A minibinder against Pseudomonas acylphosphatase

The target was acylphosphatase from Pseudomonas.

Target sequence: MTGHETPETTLHKEQYHGIATLTGSRNIRGFACALGQYFRSYIAQDIGFSYKWVRLPDGTVHFAIVGSRAVQDVFEHYLTHNQGDYFNSSTFTRYGRNDKAFKRVFNGHFEQRQLPNGFASGGSQ

Starting binder sequence: SEAKRLKREFSEAVEELKEKVKKSKKLSENAKSYLVSLLDFLRNKVNALPDDQVEEGSKHSISLYHILKRTVSRINQ

This is the structural model for those sequences.
């Protein structure tokens, strides 16, 4: 006896791109960890997503997230819910499924990440 | 209309699940706050759709609702 099911698999077949720009950020590793735990705990693991972030010399963080439309919706809500805890303000830009514009913008932020002093940094998740 | 009926029925489903979340003995207060807020966010997204876009435009929010419903049920066992 099976119930009537929504097509859960439609949440995995679309890849959308978004970038949050965070000002006054603090503990960005904790922010990312909490996001991962939230997805693991309350959104089924079969909803695929990935993220990466870059911190600029002025402290601004650009946090990219890739996944279905639902992933983008949950992430946008996550930003609103955590404002004040991990950052002072944020803006969120969606690029939809056109990843050329996303890649151009994010690569620009990454190039601005480099420090003038030769300070080596091994960024990780 | 069918669109208005879908909006009303989804809003009712969301409110029912919110009550289960609020009454949970297994969820922390922070988790309750987050889940209630997310469920409100989903309801608001569907209600904001123009009536001629509701059937197609609501599918992602309804799918996420069902995932949340299943997760809440599992936690409360």
């Amino acid at each position: 006896m099976t119930g009537h099911e929504t097509p859960e698999t439609t949440l995995h077949k679309e890849q959308y791109h978004g970038i949050a720009t965070l000002t006054g950020s603090r503990n960005i590793r904790g922010f990312a960890c909490a996001l991962g735990q939230y997805f693991r705990s309350y959104i089924a693991q079969d909803i695929g997503f990935s993220y990466k972030w870059v911190r600029l010399p002025d402290g601004t963080v650009h946090f990219a997230i890739v996944g279905s439309r639902a992933v983008q919706d949950v992430f946008e809500h996550y930003l609103t819910h955590n404002q004040g805890d991990y950052f002072n303000s944020s803006t969120f830009t969606r690029y939809g499924r056109n990843d050329k514009a996303f890649k151009r913008v994010f690569n620009g932020h990454f190039e601005q990440r480099q420090l003038p002093n030769g300070f080596a940094s091994g960024g990780s998740q | 209309s069918e669109a208005k009926r879908l909006k009303r029925e989804f809003s009712e489903a969301v409110e029912e699940l919110k009550e289960k979340v609020k009454k949970s003995k297994k969820l922390s207060e922070n988790a309750k706050s987050y889940l209630v807020s997310l469920l409100d966010f989903l309801r608001n997204k569907v209600n904001a759709l123009p009536d001629d876009q509701v059937e197609e435009g609501s599918k992602h929010s309804i799918s996420l609702y069902h995932i949340l419903k299943r997760t809440v049920s599992r936690i409360n066992q």

All structures and binding outcomes here were predicted computationally, and none was measured in an experiment.

The first design carried R74S, in the binder's third helix, and came out behind the starting binder in the prediction. Neither arginine nor serine kept a stable contact with the target, so the contacts did not explain the loss.

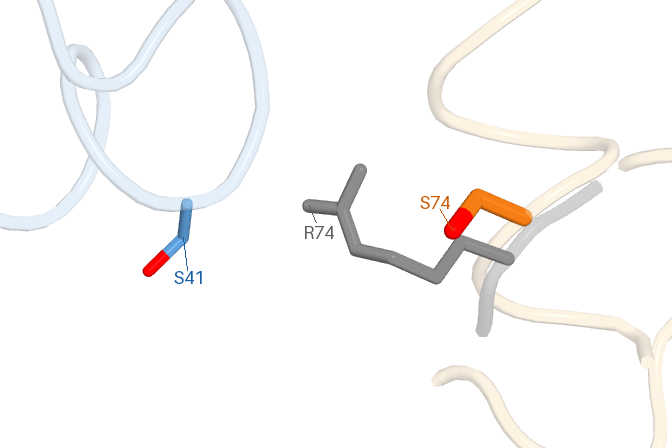
R74S near target Ser41, with the old side chain in gray, the new one in orange and target residues in blue. Each close-up shows one of several predicted models, with close polar atoms joined by dashes; the description keeps to bonds found in a majority of the models.

With A31G, in the second helix, predicted binding was essentially unchanged. Ala31 had rested against target Tyr42, which glycine only grazed. Elsewhere, binder Leu64 and Ile67 picked up contacts with target Val74 and Ile43. The alanine methyl group seemed dispensable, and the starting binder remained the running best.

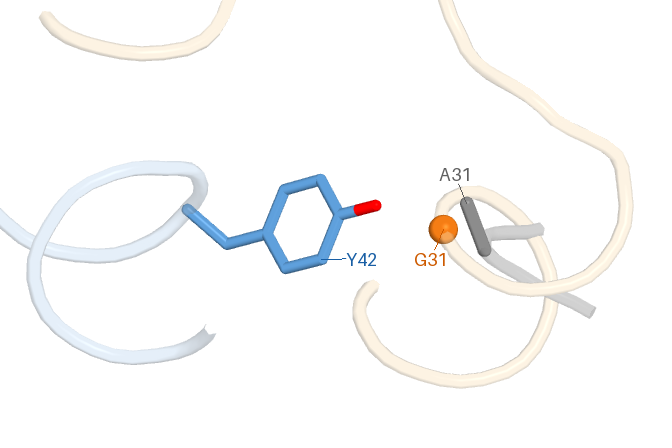
A31G beside target Tyr42.

A31Q, at the same position, was computed to be unfavorable. The binder could no longer be placed reliably on the target, so there were no new contacts to read. A longer, polar side chain may have fitted poorly where alanine had met target Tyr42.

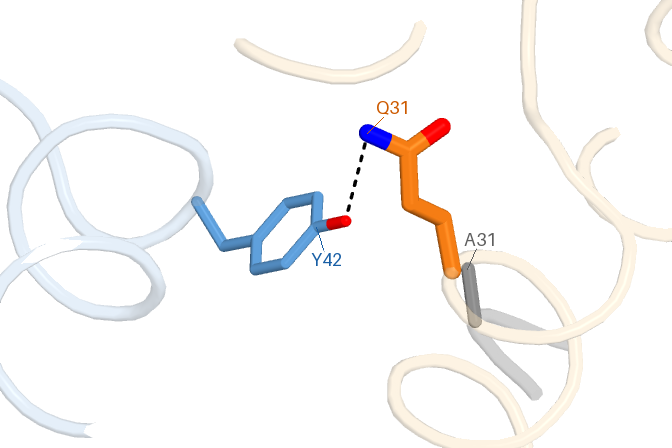
A31Q beside target Tyr42.

With H60T, in the third helix, the modelled interface improved greatly. His60 had packed against target Arg69, whereas threonine reached both Arg69 and Ala70. Binder Leu64 and Ile67 gained contacts with target Val74 and Ile43, while binder Tyr34 lost target Tyr78. The smaller residue may have let the helix seat more closely, although the same Leu64 and Ile67 contacts had brought no benefit with A31G. This design became the running best.

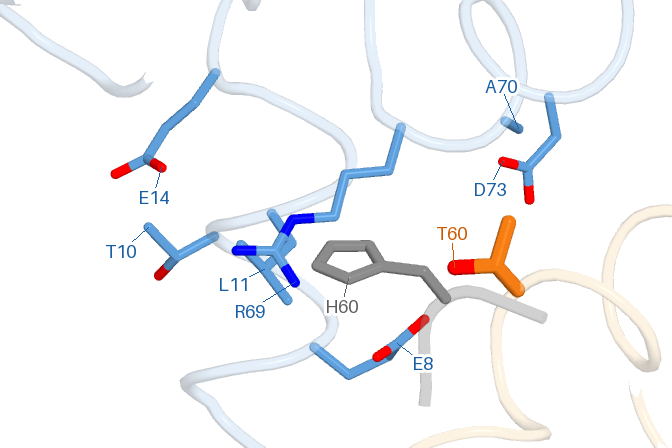
H60T among target residues including Leu11, Arg69, Ala70 and Asp73.

The replacement K45H, in the second helix, fell far behind the running best in the prediction. Lys45 had lain against target Asp73 and formed a salt bridge with it, despite the like charge of target Arg94 nearby. With histidine, no dependable binding arrangement emerged. Being shorter and mostly uncharged, histidine probably could not sustain the ion pair.

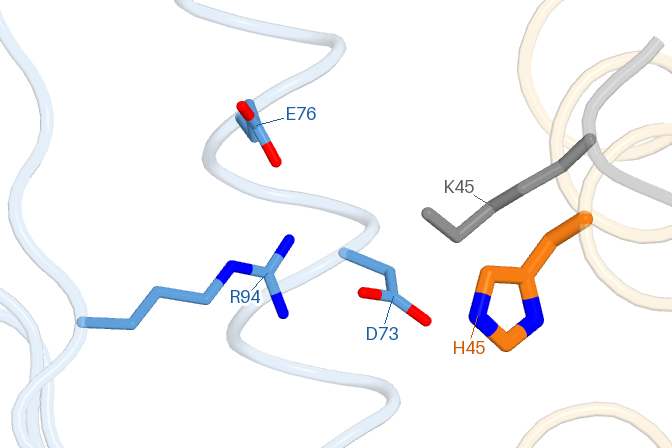
K45H with target Asp73, Glu76 and Arg94.

A31K sharply reduced predicted binding. Lysine still touched target Tyr42, as alanine had, but binder Leu35, a helical turn away, lost its contact with that ring. Together with the glutamine result, this suggested that a long, polar side chain at position 31 disturbed the packing around the tyrosine.

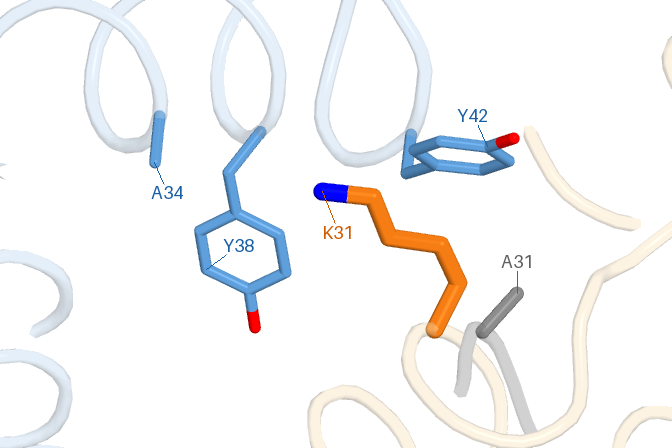
A31K with target Ala34, Tyr38 and Tyr42.

Under T71Y, in the third helix, the modelled interface deteriorated badly. Thr71 had packed against target Tyr42 and hydrogen-bonded to its backbone. Tyrosine bonded to the backbone of target Ser41 instead and touched both residues, while binder Leu38 lost its backbone hydrogen bond to target His77. The large ring may have pushed the binder out of position, a cost that its own new contacts did not repay.

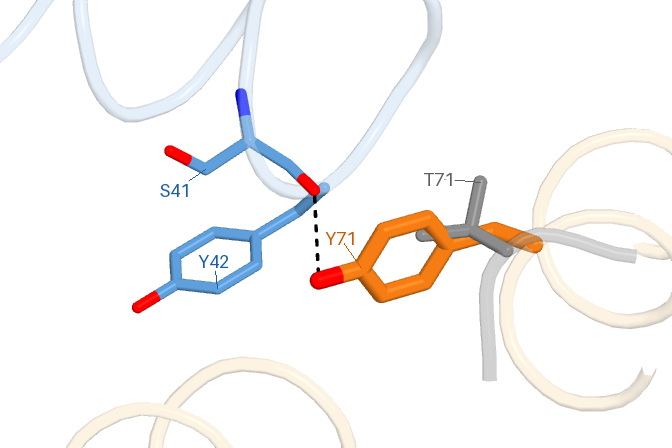
T71Y with target Ser41 and Tyr42.

S37D, in the second helix, was computed to be strongly unfavorable. Serine had hydrogen-bonded to target His77, whereas aspartate bonded to and leaned against target His81. The loss suggested that one hydrogen bond was no substitute for the other, or that a negative charge sat less comfortably here than a small, neutral hydroxyl.

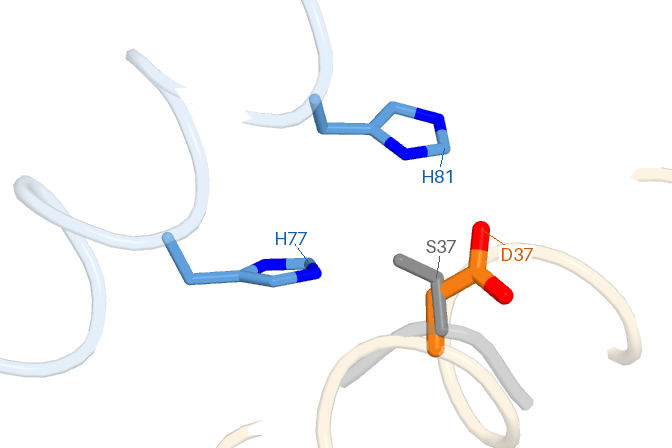
S37D with target His77 and His81.

Predicted binding was much reduced by K45N. Asparagine made no lasting contact with the target, so the salt bridge to target Asp73 disappeared. Binder Phe41 also lost target Glu76, although binder Tyr34 regained target Tyr78. As with histidine, the likely cause was the loss of lysine's reach and positive charge.

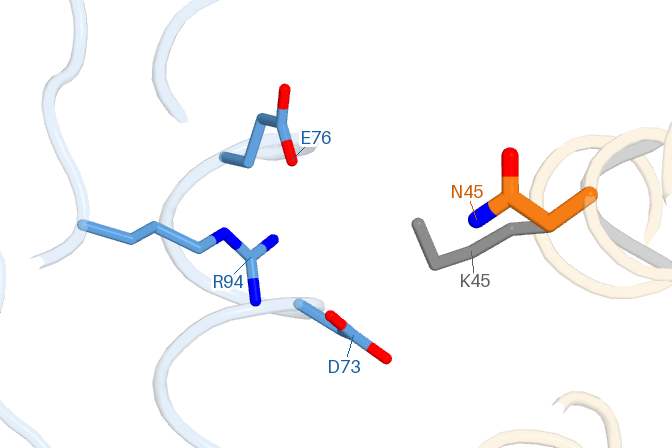
K45N with target Asp73, Glu76 and Arg94.

The design with L35S, in the second helix, came out far behind in the prediction. Leucine had covered target Tyr42, while serine hydrogen-bonded to target Tyr38. Binder Leu27 met target Tyr42, and binder Tyr34 gained target Tyr78 and a hydrogen bond to the backbone of target Val74. However, binder Phe41 and Lys45 lost their packing against target Glu76 and Asp73, respectively. The added polar bonds apparently could not make up for removing a hydrophobic side chain from an aromatic surface.

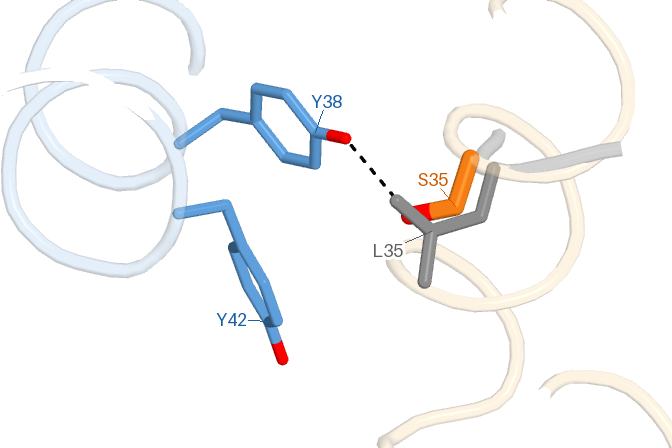
L35S with target Tyr38 and Tyr42.

A31T and I67L were made together, and predicted binding was improved. Thr31 kept alanine's contact with target Tyr42. In the third helix, Ile67 had packed against target Ile43 and Ile47, whereas leucine turned to target Leu11 and Ala44. Binder Ile62 also reached target Met1. Leucine branches farther from the backbone and may have fitted this nonpolar patch better, but neither replacement was tested alone, so the credit could not be divided. Both joined H60T in the new running best.

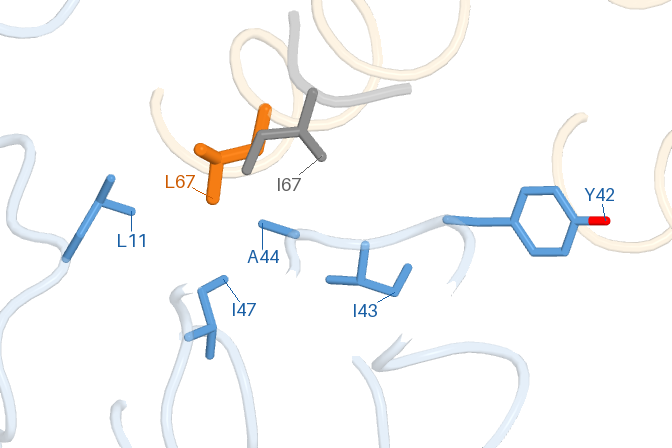
I67L with target Leu11, Tyr42, Ile43, Ala44 and Ile47.

S63Y, in the third helix, came out about level with the running best in the prediction. Serine had had no consistent partner, while tyrosine hydrogen-bonded to target His12 and packed against target His12 and Ala70. Meanwhile, binder Ile62 lost target Met1 and binder Leu67 lost target Leu11. The gains and losses may have cancelled, and the replacement was not kept.

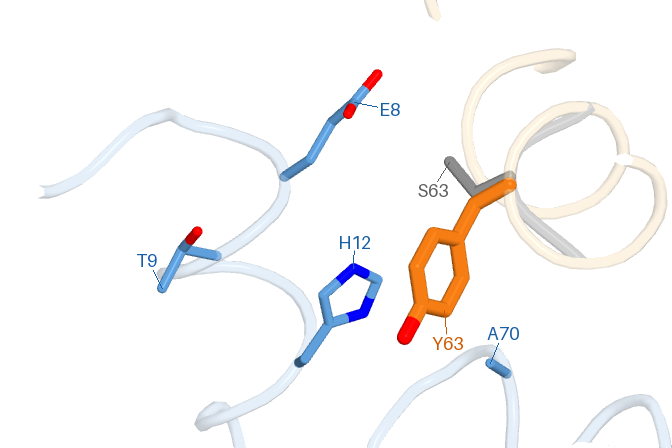
S63Y with target Glu8, Thr9, His12 and Ala70.

When Y34W was combined with R70Y, the modelled interface deteriorated severely. Tyr34, in the second helix, had nestled among target Tyr38, His77, Tyr78 and His81. Tryptophan kept Tyr38 and His81 but exchanged His77 and Tyr78 for Tyr42 and Ile43. Binder Ser63 gained target Leu11, and binder Leu67 lost target Ala44. Position 70, in the third helix, had no stable partner before or after. A poor fit of the larger ring was plausible, but R70Y could also have contributed.

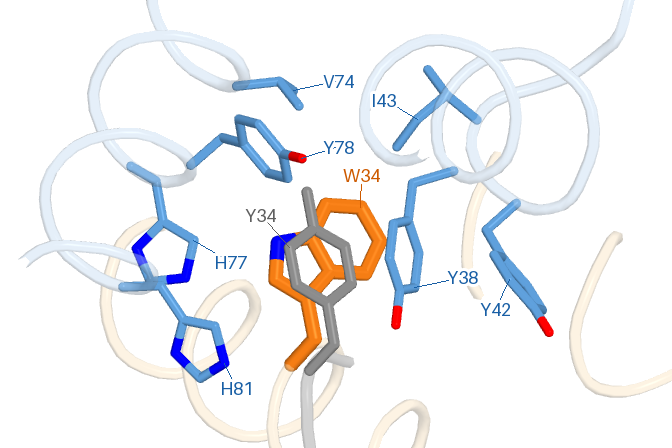
Y34W among target residues including Tyr38, Tyr42, His77, Tyr78 and His81.

The pair S63D and R70K was computed to be unfavorable. Where serine had made no regular contact, aspartate merely brushed target Pro7 and Thr10, and lysine at position 70 was as unengaged as arginine. These contacts offered little explanation. Repulsion between the aspartate and nearby target Glu8 was possible, but the two replacements were not separated.

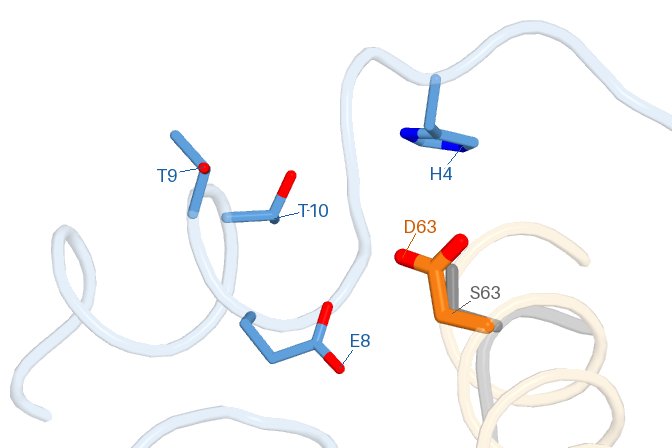
S63D with target His4, Glu8, Thr9 and Thr10.

K45G together with T71I reduced predicted binding drastically, and the binder's position became uncertain. Glycine removed the side chain that had paired with target Asp73, while isoleucine put a larger group with no hydroxyl where threonine had met target Tyr42. The earlier results at position 45 made the missing lysine a likely cause, leaving the effect of isoleucine unknown.

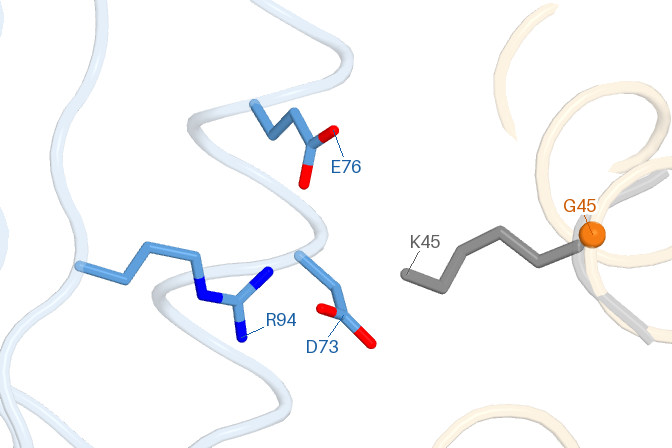
K45G laid onto the earlier design's pose, with target Asp73, Glu76 and Arg94.

T71S came out ahead in the prediction. In the running best, Thr71 had packed against target Tyr42 without its earlier hydrogen bond. Serine kept that packing and bonded to the backbone of both target Tyr42 and Ile43, although binder Ile62 lost target Met1 and binder Leu67 lost target Ala44. Removing the methyl group may have let the hydroxyl approach the backbone more easily, consistent with the poor showing of bulky tyrosine. This design became the running best.

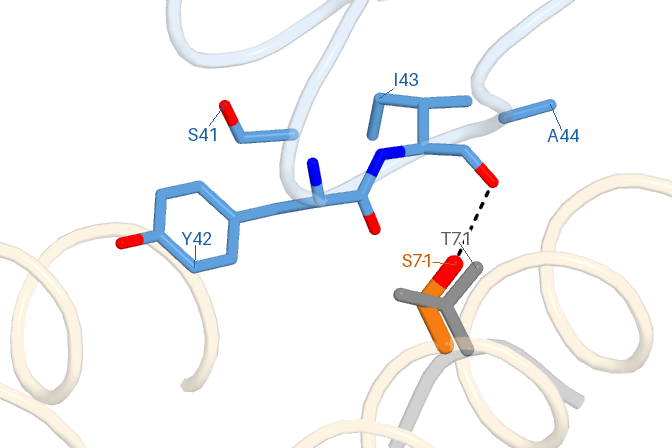
T71S with target Ser41, Tyr42, Ile43 and Ala44.

With L38N, in the second helix, predicted binding was greatly reduced. Leu38 had packed against target His77 and made a backbone hydrogen bond to it, whereas the asparagine design found no trustworthy position on the target. Asparagine has the same backbone groups, so the likelier problem was a polar amide in a place suited to a nonpolar side chain.

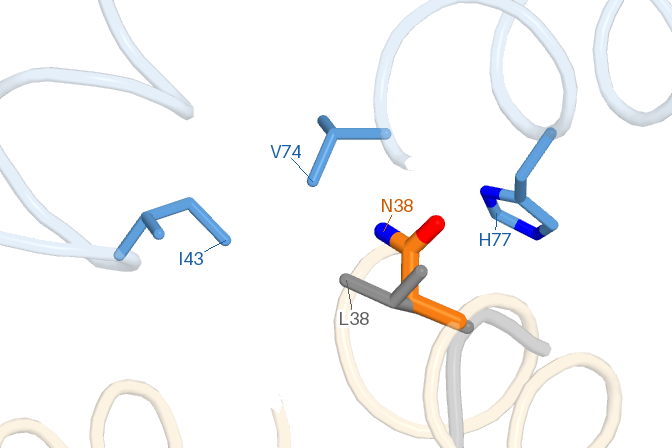
L38N laid onto the earlier design's pose, with target Ile43, Val74 and His77.

The best design overall carried A31T, H60T, I67L and T71S. It came out far ahead of the starting binder in the prediction, and its interface was modelled with confidence.

Final binder sequence: SEAKRLKREFSEAVEELKEKVKKSKKLSENTKSYLVSLLDFLRNKVNALPDDQVEEGSKTSISLYHLLKRSVSRINQ

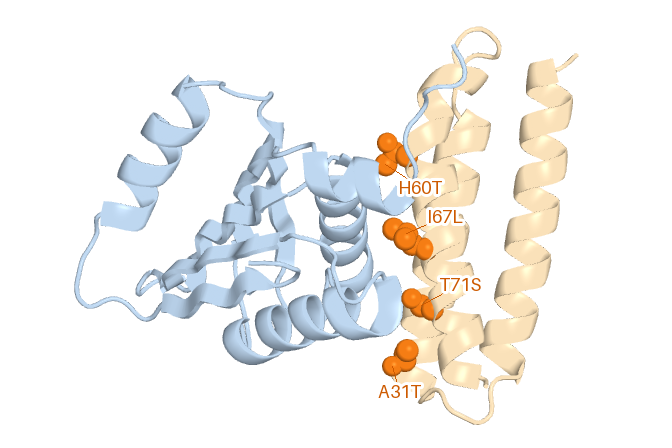
The whole final complex, with the target in pale blue, the binder in pale orange and side chains that differ from the start as orange spheres.

The predictions favored a binder that surrounded target Tyr42 with compact or nonpolar side chains. Binder Leu27, Thr31, Leu35, Ser71 and Ile75 did this in the final design. Position 31 accommodated small residues, position 35 did better with leucine than serine, and position 71 did best with a small hydroxyl able to reach the target backbone. Around target His77, the favored arrangement was tyrosine at binder position 34, a neutral hydrogen-bonding serine at 37 and a hydrophobic leucine at 38, with Phe41 alongside, though that residue was never varied. Target Asp73 appeared to need the long, positive side chain of binder Lys45.

Along the third helix, the largest predicted gain came from a compact threonine at position 60, against target Arg69 and Ala70. Binder Leu64, Leu67 and Leu68 covered the nonpolar surface formed by target Leu11, Ile43, Ala70 and Val74. Binder Arg70 paired with target Glu8 in the final model, but its value was never isolated. The predictions argued against long polar residues at 31, small polar ones at 35 or 38, aspartate at 37, a bulky ring at 71 and the removal of Lys45 or Arg74, with weaker evidence against tryptophan at 34 and aspartate at 63.